# Substitutions in a minibinder against a FabZ family dehydratase

The target was a 3-hydroxyacyl-ACP dehydratase of the FabZ family from Pseudoteredinibacter.

Target sequence: MNTLFPTILNSTSESNSVSLHLDISSELAHFDGHFPEHAILPGVTQIFWAEHFSRQYLGTTIPDEAFFSHLEAVKFQQLIRPGEQVELTLEYKADKQKLYFQYRNDEQQFSSGRLVFADTPNKAMSDV

Starting binder sequence: SARFRRILNLPPPPLDVIADYLAEKFGDDPELQRILVDAARDYRAARSREDIARVRRRKARRLRAFLRKHEDDPDIELSLRPQ

This is the structural model for those sequences.
């Protein structure tokens, strides 16, 4: 299972947010089939990790039954490569049922966006 | 147009990365968003490298179908041009 998730080097938590410092190992399954000198962390992996770690670290804030419905304002501005150390910042806004994510380091922002949650599958767009 | 057809023939890993860049450009397109969201959600059930590979192959298949359906869309073609 270690091949699916990055190593968490440390974490800093607040009531509705968490910051995780991650080590992006070249041995992650998400790099399988990539040329070694051209491997890129897929954006879908970044989204998967954002939800996974938000439920792990913000679980008492995000309802267990909340359904990941769709994305808003996703931007993949810079490529994340194997060997990078990156900070993942997660903030859940319960009144909007939205998870804000950002991947960055001291020098640049790699990606950002929002995961929108709903109460039941396939109802999120019809209930607005 | 020749560049577009080359992309359709790429193996899954390069195509997977291209899908993410298209999602940024066309985040409002319901079909493209669904492809990305479904793959991210399918990873939640993954337990092995083979599970990841299975999800990735399905994503690539759906993306190829999307790109063929929009083969003549100038916005899609412009998004696939090199920087």

Nothing was measured in the laboratory; all structures and effects on binding are computed predictions.

## Round 1

Substituting Q33L and R49L in the starting binder was predicted to be severely damaging. Gln33, in helix 3, had hydrogen-bonded to the target's Leu71 backbone. Arg49, in helix 4, had bonded to the target's Glu27 backbone and formed a salt bridge with its Asp32. Leucine side chains can do neither, which may explain why no reliable binding arrangement emerged.

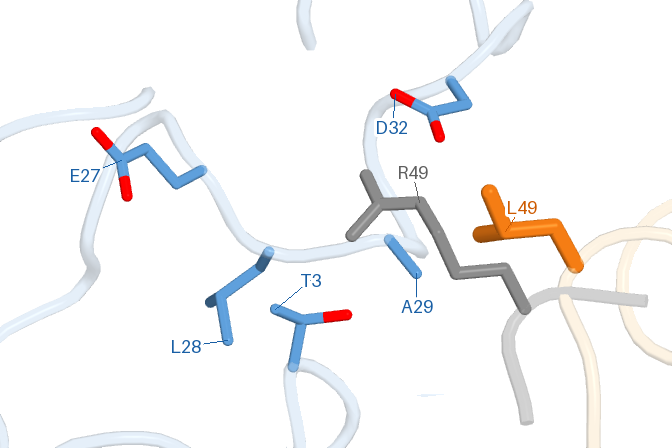
R49L near target Glu27 and Asp32, with the old side chain gray, the new one orange and target residues blue. Dashes in these pictures mark polar contacts in a single prediction; only those that persist from model to model count as bonds in the text.

## Round 2

L36M and A40Q, in helix 3 of the starting design, had a negative predicted effect. Met36 still touched target Val44 and Leu71, while Gln40 added hydrogen bonds to the target backbone at Val44 and Phe48. However, binder Val37 lost target His70 and Leu71, suggesting that the added bulk displaced the helix.

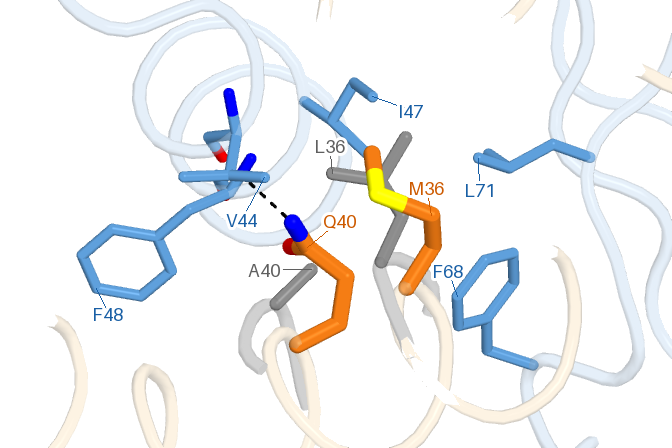
A40Q and L36M among target Val44, Ile47, Phe48 and Leu71.

## Round 3

The helix 2 pair Y21E and E24G was predicted to be advantageous and was carried forward. Position 21 gave up its contact with target Leu79, and Gly24 only grazed target Val74. Elsewhere, binder Ala39 and Ile52 gained contacts with target Val44 and His30, respectively, so the benefit may have been indirect.

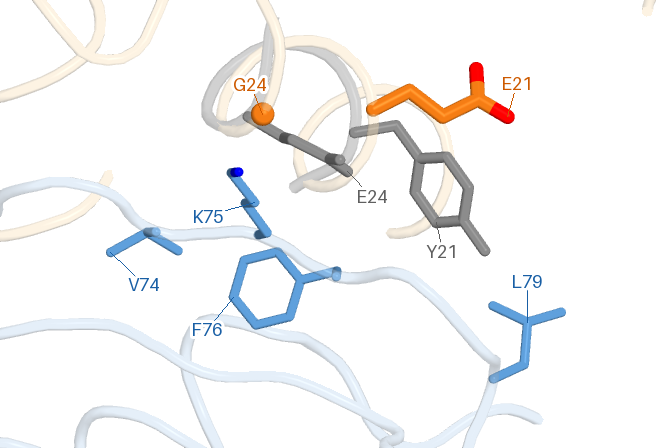
E24G and Y21E beside target Val74, Phe76 and Leu79.

## Round 4

For Q33H and L36H, the predicted effect was strongly negative relative to the best design so far. The binder could not be placed reliably. Histidines may have reproduced neither Gln33's bond to target Leu71 nor Leu36's nonpolar contact with target Val44.

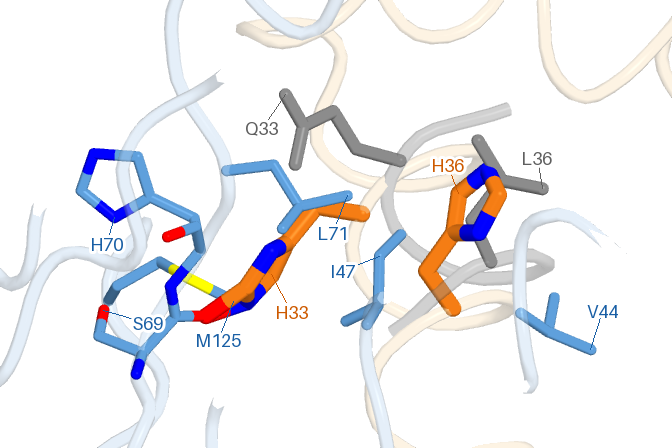
Q33H and L36H near target Val44 and Leu71.

## Round 5

L36F and V37I were predicted to be tolerated, but brought no gain and were not kept. Phe36 still met target Val44, and Ile37 still met target Phe68, His70 and Leu71. Preserving this hydrophobic packing apparently sufficed, although binder Ala23, Ala39 and Ala40 lost contacts.

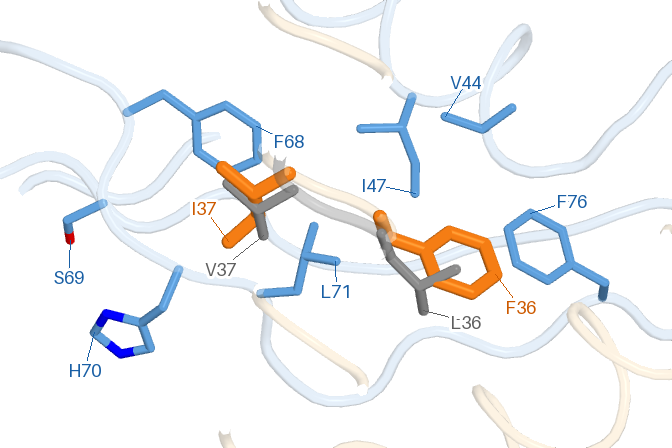
V37I and L36F with target Val44, Phe68 and Leu71.

## Round 6

In helix 2, P13W and A23V had a neutral predicted effect and were set aside. Trp13 reached beyond target His34 to Phe35 and His38, and Val23 added target Val74, while binder Ala39 lost target Val44. Broader local contact brought no net benefit.

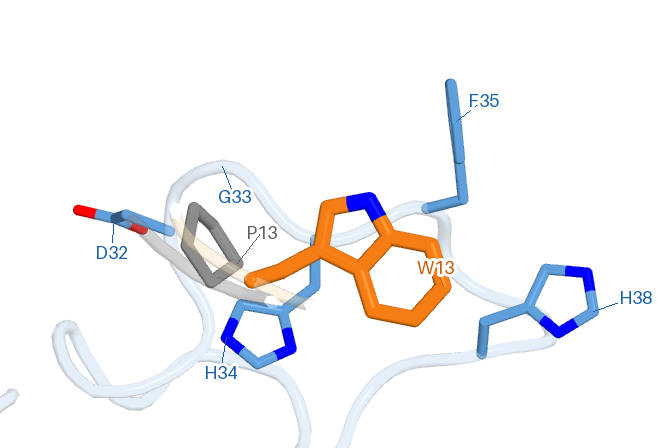
P13W beside target His34, Phe35 and His38.

## Round 7

G24L with the loop substitution R47Y was predicted to be damaging. Leu24 settled against target Phe76 while binder Asp20 lost its contact there, possibly through competition for the ring. Tyr47, like the arginine before it, merely brushed target Leu4.

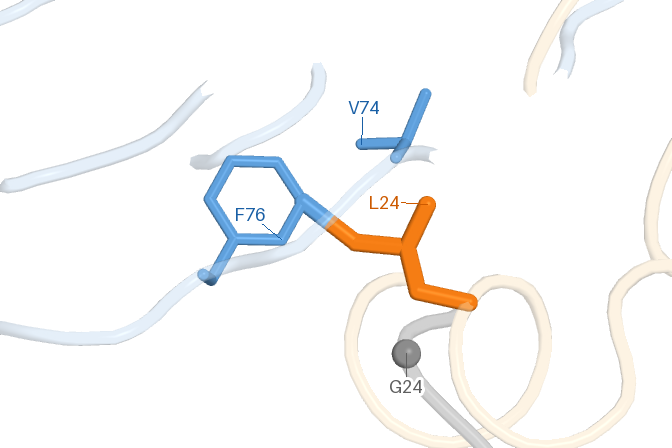
G24L near target Val74 and Phe76.

## Round 8

S48N and R49Y had a strongly negative predicted effect. Loop position 48 remained peripheral, but Tyr49 lost arginine's bonds to target Glu27 and Asp32 and found no stable partner. An uncharged ring cannot replace a salt bridge, making position 49 the likelier cause.

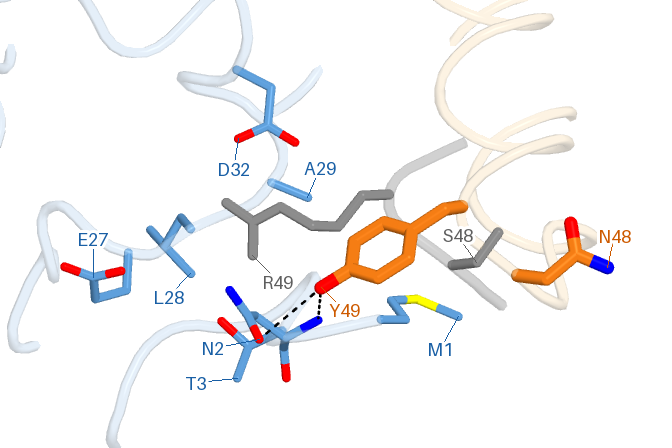
R49Y and S48N near target Met1, Glu27 and Asp32.

## Round 9

The acidic pair S48E and I52D was predicted to be highly damaging. No dependable complex emerged. Ile52, in helix 4, had rested against target Leu4, Ala29 and His30, where burying a carboxylate would probably be costly.

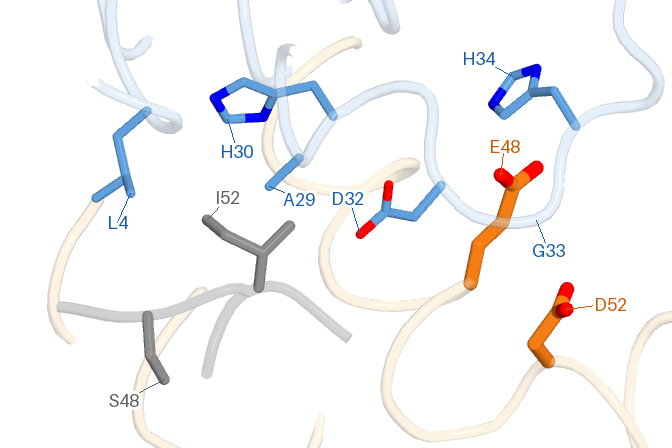
I52D and S48E overlaid on the earlier pose, near target Leu4, Ala29 and His30.

## Round 10

When D16N accompanied R49Y, the predicted effect was sharply negative, and the binder's placement became uncertain. Asp16, in helix 2, had touched target Pro42. Its role could not be separated from the removal of Arg49's polar bonds.

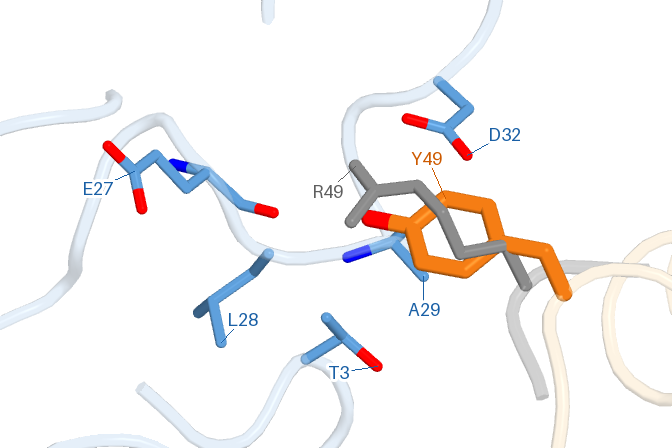
R49Y superimposed on the earlier pose, beside target Glu27 and Asp32.

## Round 11

L32F and Y43L, both in helix 3, had a positive predicted effect and joined the best design so far. Position 32 stayed clear of the target. Leu43 retained tyrosine's contacts with target His30, Val44 and Phe48, suggesting that this largely nonpolar patch needed neither ring nor hydroxyl. Binder Arg56 traded a hydrogen bond to target His34 for one to the His30 backbone, while binder Ile52 lost touch with His30.

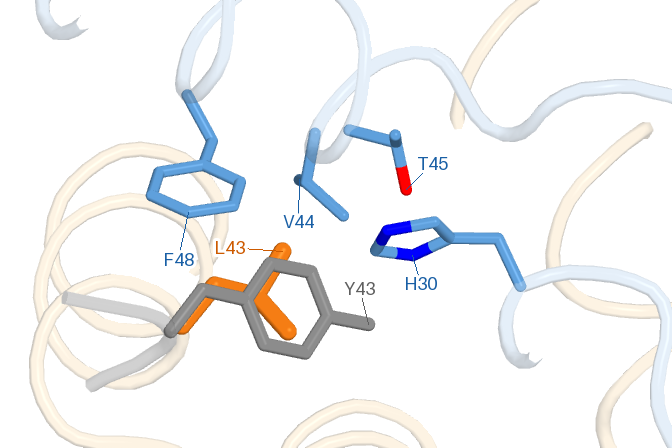
Y43L among target His30, Val44 and Phe48.

## Round 12

A40E and I52F were predicted to be damaging. Both residues touched more of the target, but Glu40 lay near the like charge of target Glu51, and binder Leu36 and Val37 lost contacts. As in round 2, enlarging position 40 seemed to cost its neighbours their packing.

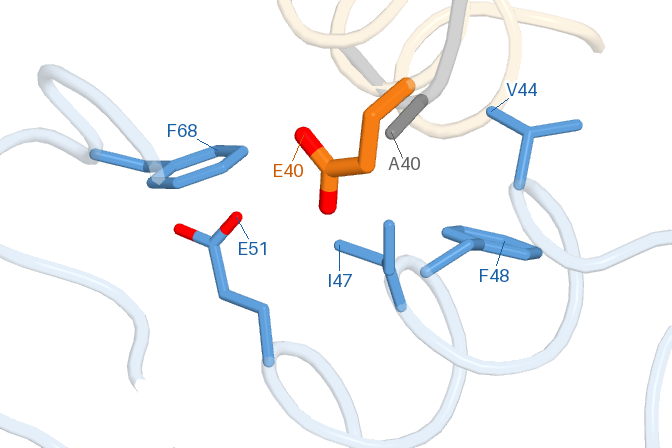
A40E near target Ile47, Phe48 and Glu51.

## Round 13

The predicted effect of L36K with A40R was strongly negative, leaving no trustworthy binding arrangement. Leu36 had contacted target Val44 and Leu71, and Ala40 target Ile47. Long, charged side chains probably suited this hydrophobic surface poorly.

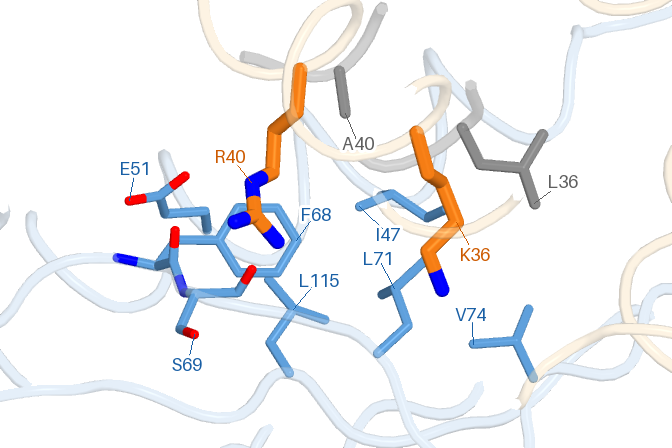
A40R and L36K overlaid on the earlier pose, with target Ile47, Phe68 and Leu71.

## Round 14

D28Y and A39K were predicted to be very damaging. Loop position 28 had no lasting target contact in either form. Lys39 still touched target Val44, but binder Leu43 lost that contact and binder Arg41 lost target Phe68, perhaps because lysine crowded helix 3 out of place.

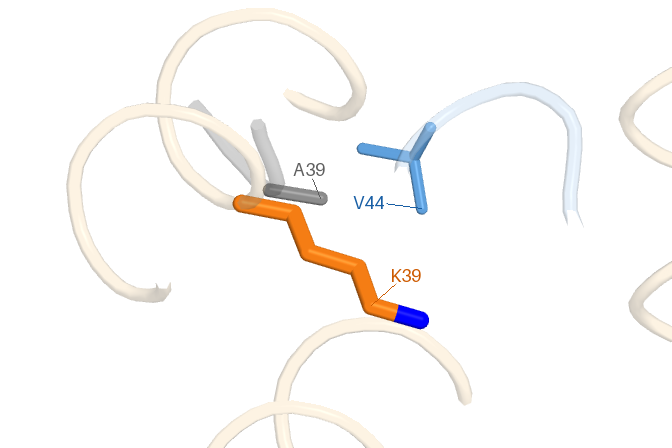
A39K beside target Val44.

## Round 15

Combining A39I with R49Y gave a strongly negative predicted effect. The complex could not be modelled reliably. Isoleucine may have crowded target Val44, although losing Arg49's bonds to target Glu27 and Asp32 could have been enough.

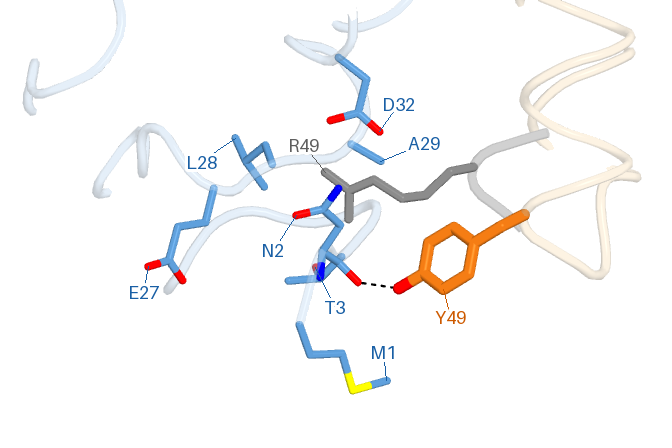
R49Y near target Glu27, Ala29 and Asp32.

## Round 16

Q33W and R34L were predicted to be severely damaging. Trp33 lay against target Leu71 and Val74 but lacked glutamine's backbone hydrogen bond, and position 34 lost its faint contact with target Ser69. Binder Pro13 and Leu36 also lost contacts. Bulk appeared to be a poor replacement for a well-placed amide.

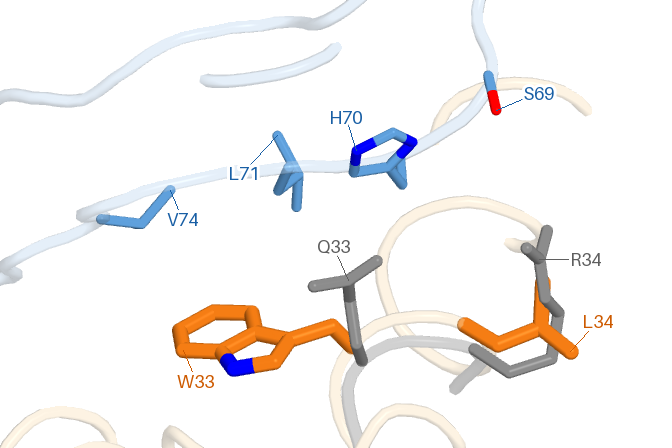
Q33W and R34L with target Ser69, Leu71 and Val74.

## Round 17

For L43W and R56Y, the predicted effect was markedly negative, with no credible placement of the binder. Tryptophan may have overfilled a site that accepted leucine and tyrosine. The change in helix 4 also removed Arg56, which had bonded to the target backbone at His30 and Asp32.

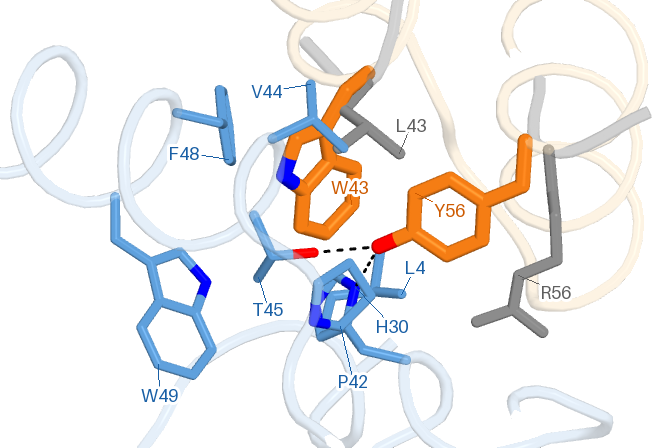
R56Y and L43W near target His30, Val44 and Phe48.

## Round 18

Q33N and I52V were predicted to be advantageous, and both were kept. Asn33 preserved the bond to the target's Leu71 backbone but no longer touched its His70, while Val52 contacted target Ala29 instead of Leu4. Each shortened a side chain while conserving its chemistry; the contacts alone did not explain the gain.

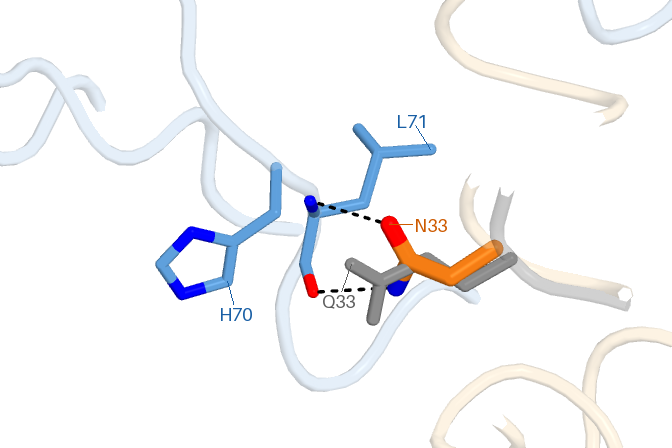
Q33N beside target His70 and Leu71.

## What the predictions favor

The best design overall carried Y21E, E24G, L32F, Q33N, Y43L and I52V. It was predicted to be far better than the start, with a confidently modelled interface.

Final binder sequence: SARFRRILNLPPPPLDVIADELAGKFGDDPEFNRILVDAARDLRAARSREDVARVRRRKARRLRAFLRKHEDDPDIELSLRPQ

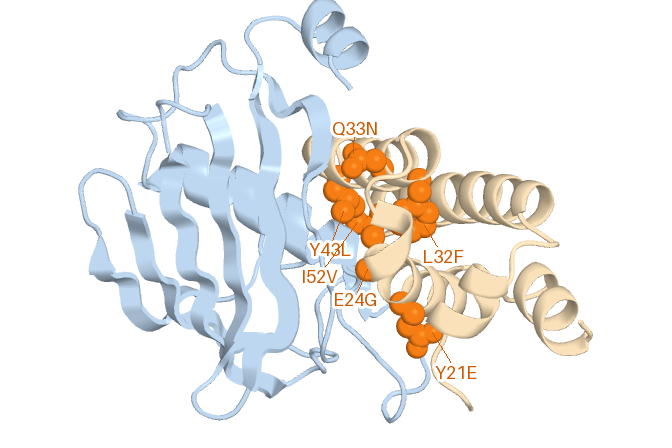
The final complex, with the target pale blue, the binder pale orange and substituted side chains as orange spheres.

Because substitutions came in pairs, preferences at single positions are inferences. In helix 3, the predictions favor hydrophobic residues at binder positions 36, 37 and 43, facing target Val44, Phe48, Phe68 and Leu71. They also favor alanine at 39 and 40, and an amide at 33 to bond with the target's Leu71 backbone.

In helix 4, they favor Arg49 against target Glu27 and Asp32, a modest nonpolar residue at 52, and Arg56 for backbone hydrogen bonds. Binder Asp20, bonded to the target's Gly43 backbone, and binder Arg44, paired with target Glu51, also supported the modelled interface but were never varied.

The predictions argue against replacing Arg49, enlarging positions 39 or 40, and placing charge at 36 or 52. Larger side chains often added contacts of their own at the expense of existing ones, without improving predicted binding.